# Antibody variants against a DUF721 domain-containing protein

Our target is a DUF721 domain-containing protein from Fibrobacteraceae: MMFAEDYPKKRRTDPKEHKLKSLTHAGVILAKVLSAGALGEKQYLFKLVSNIETLFGKPMSEHLKIVDLQDSVLVLKASNSVWKSESAYQKKAIIERCNGLLGVKYVKNIRFV

We start from this antibody Fv, with each chain numbered sequentially: VH: EVQLVQSGAEVKKPGSSVKVSCKASGYTSSRGYFSWVRQAPGQGLEWMGEILPIYGTAYYAQKFQGRVTITADESTSTAYMELSSLRSEDTAVYYCARTELLDNNRLLYWGQGTLVTVSS VL: NFMLTQPHSVSESPGKTVTISCTRSSGSIGDVYVQWYQQRPGSAPTTVIYRDDERPSGVPDRFSGSIDSSSNSASLTISGLKTEDEADYYCQSGGLFKKILVFGGGTKLTVL

Here is the predicted structure of the unmutated complex.
Amino acid sequence: MMFAEDYPKKRRTDPKEHKLKSLTHAGVILAKVLSAGALGEKQYLFKLVSNIETLFGKPMSEHLKIVDLQDSVLVLKASNSVWKSESAYQKKAIIERCNGLLGVKYVKNIRFV
Amino acid sequence: EVQLVQSGAEVKKPGSSVKVSCKASGYTSSRGYFSWVRQAPGQGLEWMGEILPIYGTAYYAQKFQGRVTITADESTSTAYMELSSLRSEDTAVYYCARTELLDNNRLLYWGQGTLVTVSS
Amino acid sequence: NFMLTQPHSVSESPGKTVTISCTRSSGSIGDVYVQWYQQRPGSAPTTVIYRDDERPSGVPDRFSGSIDSSSNSASLTISGLKTEDEADYYCQSGGLFKKILVFGGGTKLTVL
């Protein structure tokens, strides 16, 4: 069960539009600058985004995008409802892998948008 | 199977520097950390710092900030620790240890240790 | 920053059970992972517990780890003590938002 967070007003879109490409490198550059400071969750978000292929592996990494990390909730976007359901089924494993990479038990839940 | 092999023992004079190497051989993930830990005679383990080779980012314990430099060569799976302005209290065995990036904080392997003796 | 406090020494007879505590001075121990290392005289440390309660391959199941959030502590429990268990034991953990590693002061285990 995902937390009822007030996510941006972005409405549900066509699942095929959410086939995630590896287009996160510009965000990685900005996150690198931010993580040089003591910005708690943003440093963790940077680590997770920068290692998305290692975290999820192919083909999952092509269908999941890390959107945000807020209050210990990892916000993911799946490319379609099939991948959303599959990823929700693997929620515990995803949390465990993310926390392993972070070295802390910071991620406590996942929310899909 | 993975081994961490460190450079040999060194005897140094006060005020000089030492650079210890640690090479991972066998299968290793270049995405895991190399950590450096020292142990003075009769004392406990003391973390000095670590490096994540794929980003080249090093982190240092505050006690050693300014005196220690940790570097890595991802292509050779080798990390280096350089400690400057040596004093007699820096006499210790210096260990490297390595994690796997996704096998969580598991320090799978420890090097054999490098004795650094600082004496006049 | 924080400290990890261990008893300086513990002792117990062969065949019995010993528990070594590791208390964190600030920040929740439940938010981080705790590792345990064994070090025999003259040897490099080896990992006996990682991620609070997991054993690396080759470590006997008589070694176990646990977390007690109410006392903000971790414990290493060694059952069926053997003379080869006589060693120094160190807990280790890290900071939540700072990339630091801290070792406990170490506990000398004597098997009488």
């Amino acid at each position: 069960m995902m937390f009822a967070e007030d996510y941006p007003k972005k409405r549900r879109t066509d699942p095929k539009e959410h086939k995630l490409k590896s287009l996160t490198h510009a965000g990685v550059i900005l996150a690198k600058v931010l993580s040089a400071g003591a910005l708690g969750e943003k440093q963790y978000l940077f680590k997770l985004v920068s290692n998305i292929e290692t975290l999820f592996g192919k083909p999952m990494s092509e269908h999941l995008k890390i959107v945000d990390l807020q209050d210990s909730v990892l916000v993911l976007k799946a490319s379609n409802s099939v991948w959303k359901s599959e990823s929700a089924y693997q929620k515990k494993a995803i949390i465990e892998r993310c926390n392993g990479l972070l070295g802390v038990k910071y991620v406590k839940n996942i929310r899909f948008v | 199977e993975v081994q961490l092999v460190q450079s040999g023992a060194e005897v140094k004079k006060p005020g000089s520097s030492v650079k210890v190497s640690c090479k991972a051989s066998g299968y290793t993930s270049s995405r895991g950390y190399f950590s450096w830990v020292r142990q003075a005679p009769g004392q406990g383990l003391e973390w000095m710092g670590e490096i994540l080779p794929i980003y080249g980012t090093a982190y240092y314990a505050q006690k050693f900030q300014g005196r220690v430099t940790i570097t890595a060569d991802e292509s050779t799976s080798t990390a280096y620790m350089e400690l400057s302005s040596l004093r007699s209290e820096d006499t210790a065995v210096y260990y490297c240890a390595r994690t796997e990036l996704l096998d969580n904080n598991r320090l799978l392997y420890w090097g054999q240790g490098t004795l650094v003796t600082v004496s006049s | 920053n924080f400290m990890l406090t261990q008893p300086h020494s513990v002792s117990e007879s062969p065949g019995k059970t010993v528990t070594i505590s590791c208390t964190r001075s600030s920040g929740s121990i439940g938010d981080v992972y705790v590792q345990w290392y064994q070090q025999r005289p003259g040897s490099a440390p080896t990992t006996v517990i990682y991620r609070d309660d997991e054993r690396p391959s080759g470590v006997p199941d008589r070694f176990s780890g646990s977390i007690d959030s109410s006392s903000n502590s971790a414990s290493l429990t060694i059952s069926g003590l053997k003379t080869e268990d006589e060693a120094d034991y160190y807990c280790q953990s890290g900071g939540l938002f700072k990339k630091i590693l801290v070792f406990g002061g170490g506990t000398k285990l004597t098997v009488l």

Every structure and outcome here is a computed prediction, not a measurement.

## Trial 1: light G30->E and Y33->N

Let's begin with two mutations in CDR-L1. Light G30 grazes target K105, while light Y33 lies against target N99, G103, V104 and K105.

The modelled interface deteriorates sharply, and we keep the starting design. No reliable pose emerges. Losing the broad tyrosine ring is a plausible cause, but we cannot separate the two mutations.

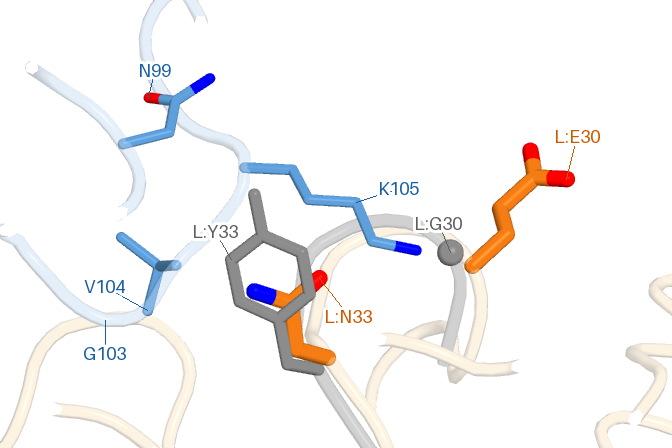
Light G30->E and Y33->N on the earlier pose, with old side chains gray, new ones orange, and target N99, G103, V104 and K105 blue. Throughout, dashed lines are the polar contacts of just the one model drawn; a bond that most other predictions lack is treated as absent in the text.

## Trial 2: heavy L101->I

Over in CDR-H3, heavy L101 rests against a leucine that happens to share its number, target L101.

With isoleucine, the modelled interface improves, giving us a new running best. The pose shifts, and heavy I101 meets target T54. Branching closer to the backbone may fit this helical surface better while keeping the contact hydrophobic.

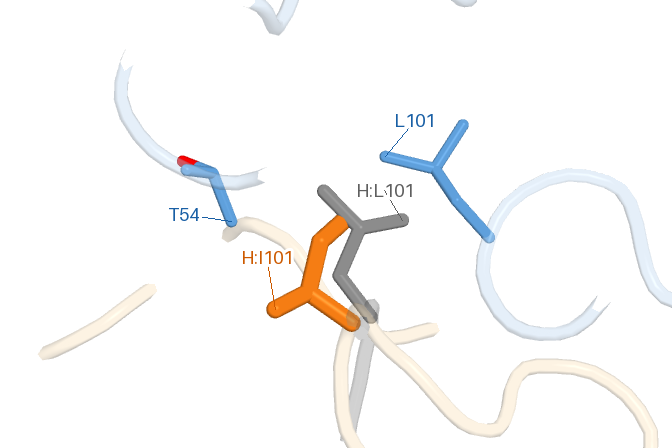
Heavy L101->I beside target T54 and L101, with the old binder laid onto the new pose.

## Trial 3: heavy S29->D

Heavy S29, in CDR-H1, has no lasting contact with the target. What does a negative charge do here?

The modelled interface is essentially unchanged, so serine stays. The binder moves, letting heavy R31 hydrogen-bond to target T54 and heavy I101 touch target L101. Aspartate itself finds no partner, which may be why it matters so little.

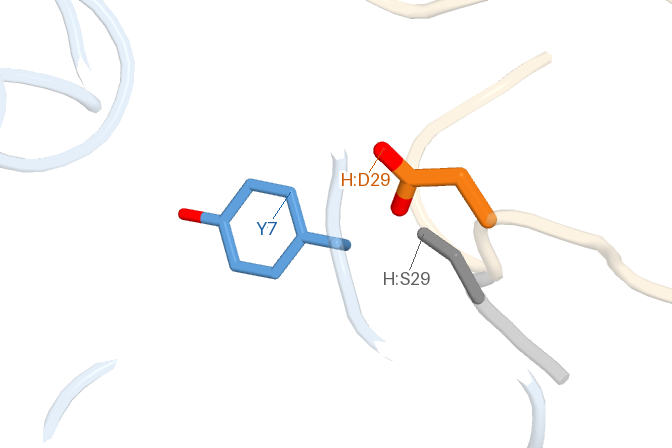
Heavy S29->D and target Y7, with the old binder laid onto the new pose.

## Trial 4: light D31->L

Light D31, in CDR-L1, shares a backbone-to-backbone hydrogen bond with target K105.

Leucine makes the modelled interface deteriorate, and we leave it behind. The backbone bond survives, but the pose changes and heavy N105 stops packing against target G103. In the starting design this aspartate forms a salt bridge with target K108, so an acid probably suits these lysine-rich surroundings better than a hydrocarbon.

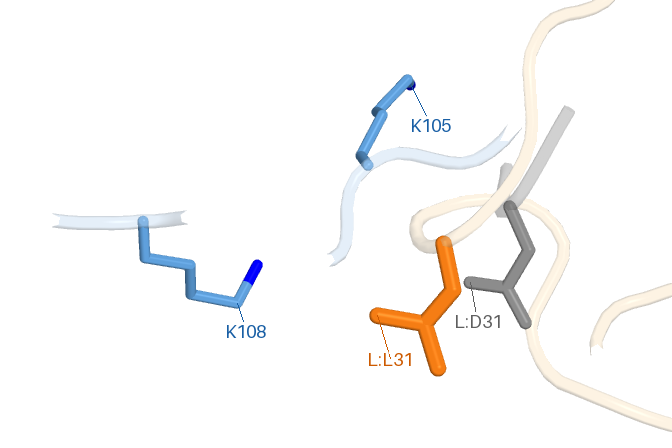
Light D31->L with target K105 and K108.

## Trial 5: light Y33->D

Now light Y33 changes alone, trading the ring that covers target N99, G103, V104 and K105 for a short acid.

We see a large deterioration in the modelled interface and keep tyrosine. The variant cannot be placed with confidence. Together with trial 1, this suggests that short polar side chains cannot replace the ring's flat packing surface.

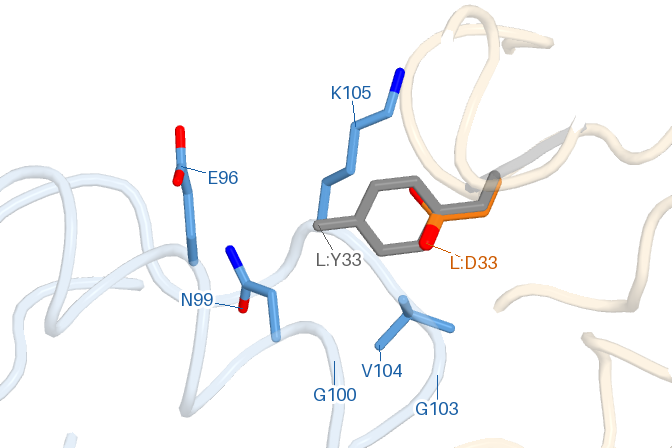
Light Y33->D on the earlier pose, with target E96, N99, G100, G103, V104 and K105.

## Trial 6: light F97->G

Turn to CDR-L3, where light F97 nestles against target G40, Y44 and Y106 and makes a backbone hydrogen bond to target Q43.

The modelled interface deteriorates, so the running best stands. Glycine holds no steady contact. As the binder shifts, heavy N105 loses its packing against target G103, and light Y33 against target G103 and V104. Lost bulk, or a floppier loop, may unsettle the wider site.

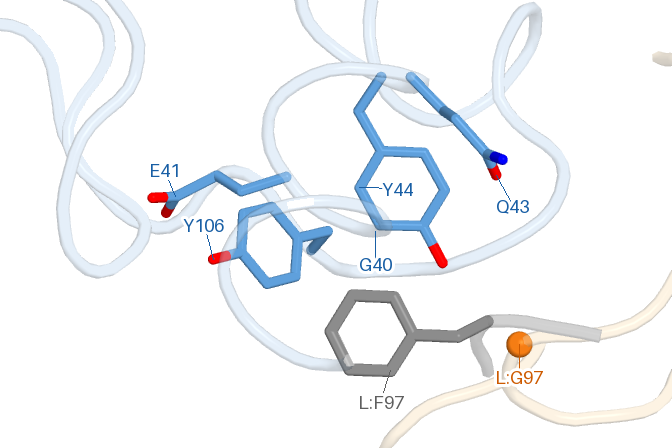
Light F97->G among target G40, E41, Q43, Y44 and Y106.

## Trial 7: light F97->R

Take that same phenylalanine, against target G40, Y44 and Y106, and substitute arginine.

The modelled interface holds about level, and phenylalanine remains. In a shifted pose, arginine only brushes target A36 and L39, yet the neighbouring contacts lost with glycine survive. Perhaps having a substantial side chain matters more here than having a ring.

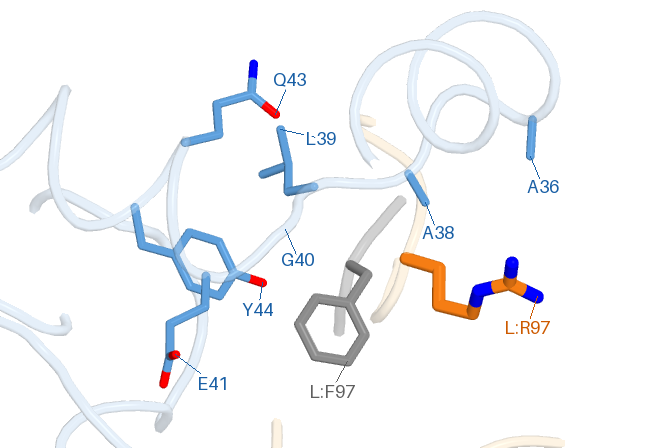
Light F97->R with target A36, A38, L39, G40, E41, Q43 and Y44.

## Trial 8: light D31->W and Y33->Q

Back in CDR-L1, light D31 bonds to the backbone of target K105, and light Y33 covers target N99 and G103 through K105.

This pair makes the modelled interface deteriorate severely, and neither mutation is kept. There is no trustworthy pose to inspect. The result fits a need for the tyrosine, although the bulky tryptophan could also contribute.

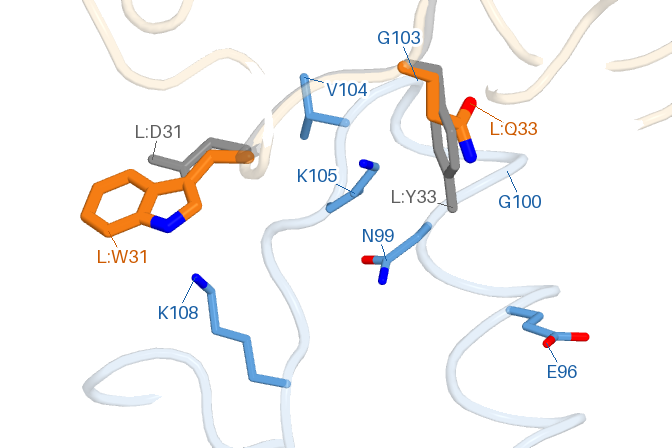
Light D31->W and Y33->Q on the earlier pose, with target E96, N99, G100, G103, V104, K105 and K108.

## Trial 9: heavy N104->Y

Heavy N104, in CDR-H3, hydrogen-bonds to the backbones of target G100 and L101.

The modelled interface comes out much the same, so we retain asparagine. Tyrosine keeps the backbone bond to target G100 and exchanges the other for packing against target G103, possibly an even trade. The altered pose also puts light K99 near the like charge of target K47.

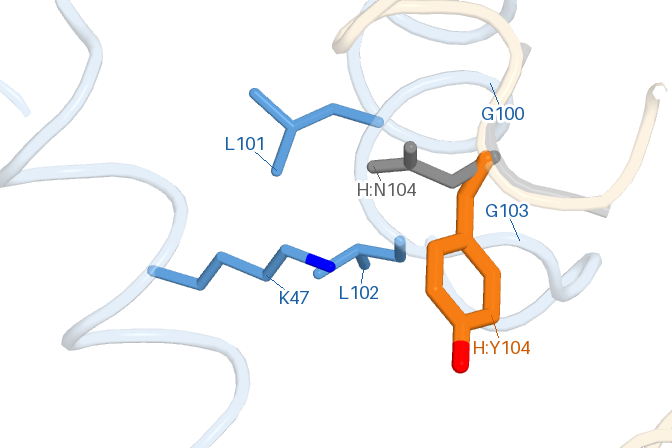
Heavy N104->Y with target K47 and G100 through G103.

## Trial 10: light E54->K

Here is a charge reversal in CDR-L2, where light E54 has no steady partner in the running best.

The modelled interface improves, and we carry lysine forward. The pose moves, but lysine makes no stable contact either, so direct contacts don't explain the gain. In the starting design, light E54 sits near target E96, which makes relief of charge repulsion a reasonable guess.

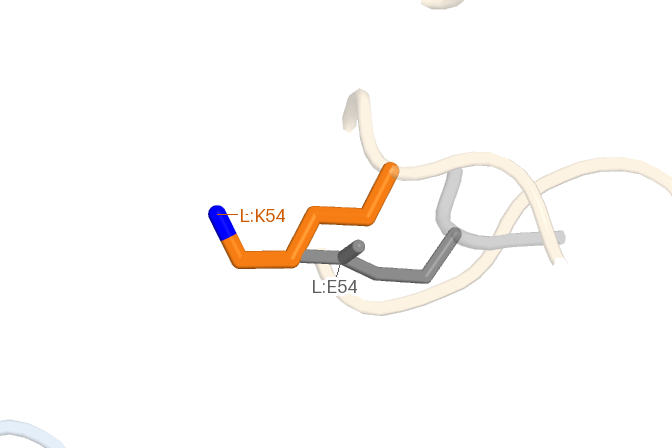
Light E54->K, with no target residue close enough to draw.

## Trial 11: light D52->Y

In the same loop, light D52 forms a salt bridge with target K105.

With tyrosine the modelled interface deteriorates, so aspartate stays. The ring only skims that lysine. Light V32 gains packing against target V104 but loses its backbone bond to target K105, and light R51 loses its bond to the backbone of target E96. The charge pair probably helps hold these neighbours in register.

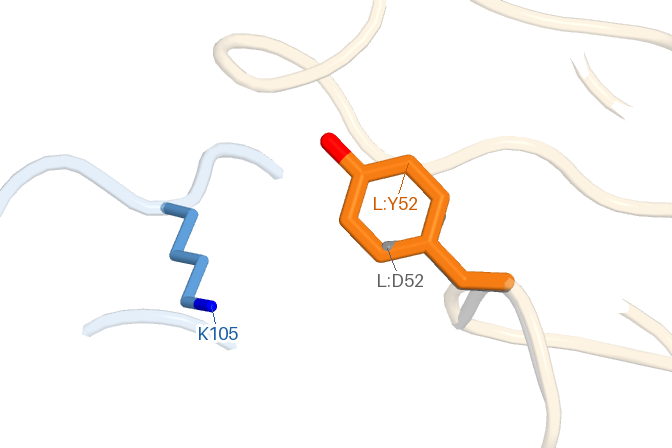
Light D52->Y and target K105, with the old binder laid onto the new pose.

## Trial 12: light G95->A

Light G95, in CDR-L3, just reaches target V104. Alanine adds a methyl group.

The result is an improved modelled interface and a new running best. Alanine lightly touches target Y44 and V104, and light L96 now packs against target Y106, although heavy N105 loses its hydrogen bond to target G103. The methyl may work mainly by steadying the loop.

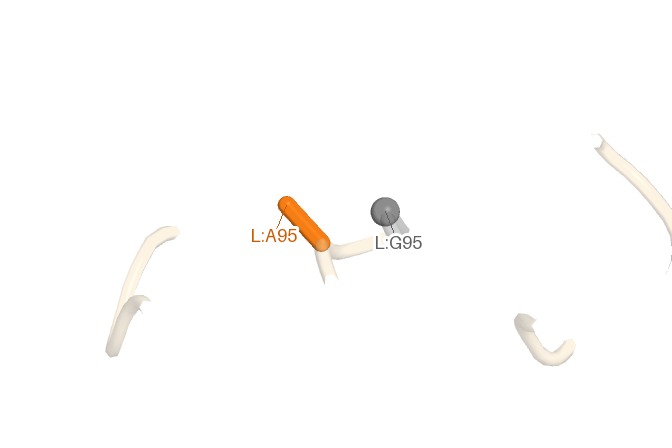
Light G95->A, shown without any target residues.

## Trial 13: heavy D103->N and R106->V

These mutations remove two charges from CDR-H3. Heavy D103 grazes target G100, and heavy R106 has no consistent target contact.

Together they improve the modelled interface, and both join the running best. Asparagine still only grazes, and valine finds no partner. In the adjusted pose, however, heavy N105 regains its bond to the backbone of target G103, and light K54 forms a salt bridge with target E96. The benefit looks indirect, and we cannot assign it to either mutation.

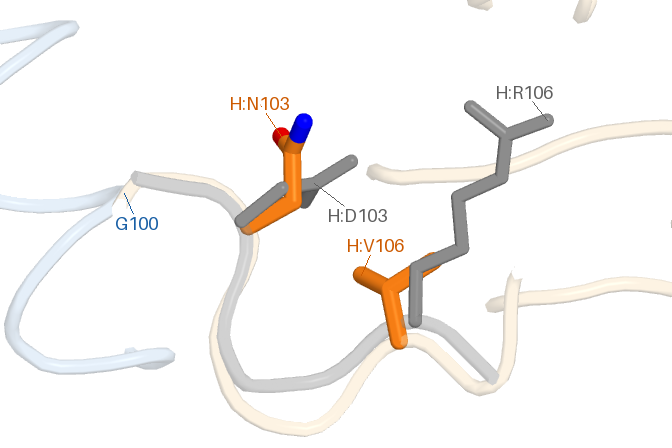
Heavy D103->N and R106->V with target G100, the old binder laid onto the new pose.

## Trial 14: heavy N104->R

We return to heavy N104, still bonded to the backbones of target G100 and L101.

Arginine leaves the modelled interface about even and is not kept. It preserves the bond to target G100 and lies against target L102 and G103, but approaches the positive target K47. With the pose shifted, heavy Y33 bonds to that lysine, while heavy N105 loses its packing against target G103. Gains and losses may cancel.

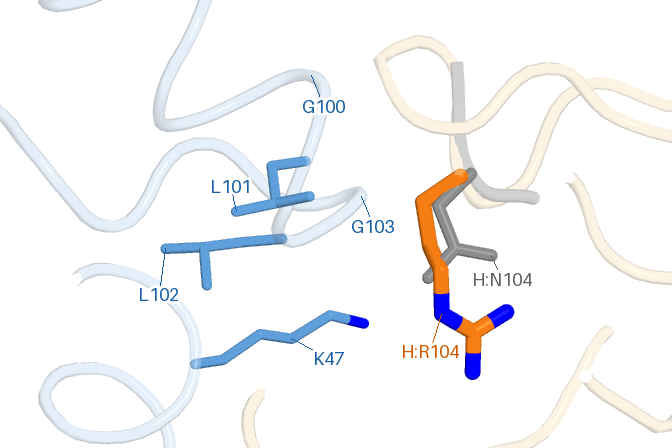
Heavy N104->R with target K47 and G100 through G103.

## Trial 15: light V32->Q and K54->N

Light V32, in CDR-L1, makes a backbone hydrogen bond to target K105, and light K54, in CDR-L2, pairs with target E96.

Here the modelled interface deteriorates, and we drop both mutations. Glutamine maintains the backbone bond, whereas asparagine has no steady contact. The missing salt bridge is the likelier cause, though this trial doesn't isolate it.

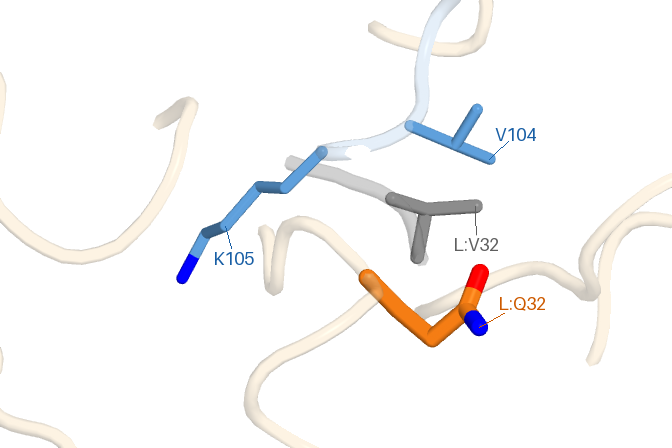
Light V32->Q with target V104 and K105.

## Trial 16: heavy R31->Y

Heavy R31, in CDR-H1, lies along target A4 and E5, hydrogen-bonding to the latter's backbone and to target T54.

We get no appreciable change in the modelled interface, and arginine stays. Tyrosine holds none of those contacts, so they don't explain the outcome. Perhaps this patch contributes little.

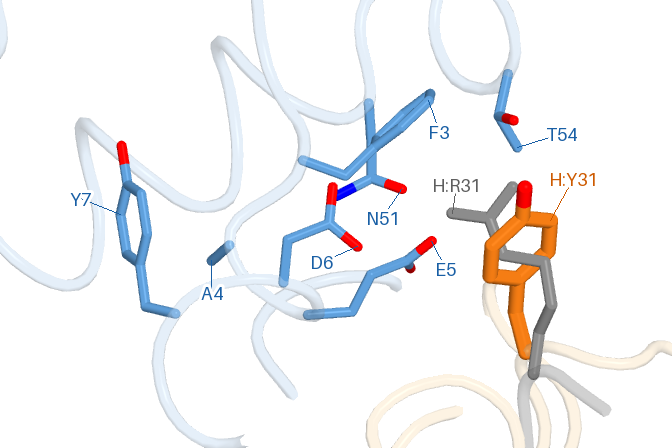
Heavy R31->Y with target F3 through Y7, N51 and T54.

## Trial 17: heavy I54->V

In CDR-H2, heavy I54 leans on target Y7. Valine is one carbon smaller.

The modelled interface neither improves nor deteriorates noticeably, and we keep isoleucine. Valine loses the contact, suggesting that this packing is dispensable.

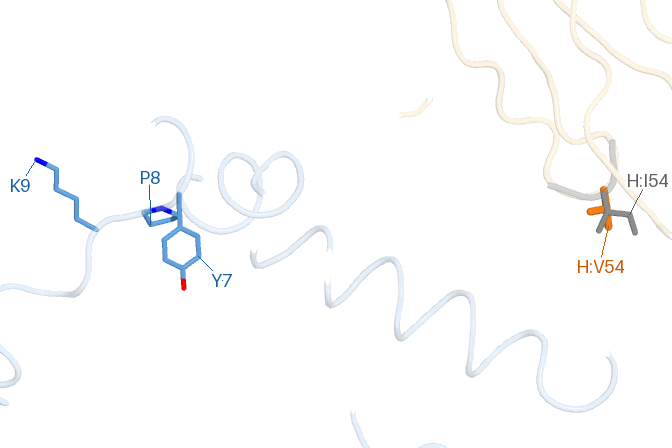
Heavy I54->V with target Y7, P8 and K9.

## What this target wants

The best design overall carries heavy L101->I, D103->N and R106->V with light E54->K and G95->A. Its modelled interface is greatly improved over the start, and its pose is predicted with confidence.

Here is its sequence: VH: EVQLVQSGAEVKKPGSSVKVSCKASGYTSSRGYFSWVRQAPGQGLEWMGEILPIYGTAYYAQKFQGRVTITADESTSTAYMELSSLRSEDTAVYYCARTEILNNNVLLYWGQGTLVTVSS VL: NFMLTQPHSVSESPGKTVTISCTRSSGSIGDVYVQWYQQRPGSAPTTVIYRDDKRPSGVPDRFSGSIDSSSNSASLTISGLKTEDEADYYCQSGALFKKILVFGGGTKLTVL

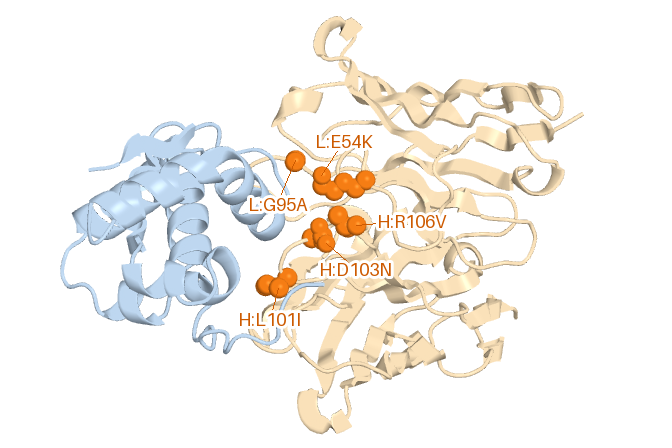
The whole final complex, with the target pale blue, the binder pale orange, and side chains that differ from the start as orange spheres.

So what should you take away? The predictions favor a binder built around the target stretch from N99 to K108. They favor tyrosine at light 33 lying across it, aspartates at light 31 and 52 facing target K108 and K105 respectively, and lysine at light 54 opposite target E96. In CDR-L3, they favor alanine over glycine at light 95 and a large side chain at light 97, with light L96 packing between them.

On the heavy chain, they favor isoleucine at 101, which joins heavy L102 against target L101, and the neutral pair N103 and V106, taken together. Heavy N104 and N105 bond to the target's backbone, though heavy 104 also accepts tyrosine or arginine. Heavy 29, 31 and 54 tolerate the substitutions tried.

To preserve predicted binding, avoid small polar replacements for light Y33 above all. Avoid also glycine at light 97, and mutations that strip away the light chain's complementary charges.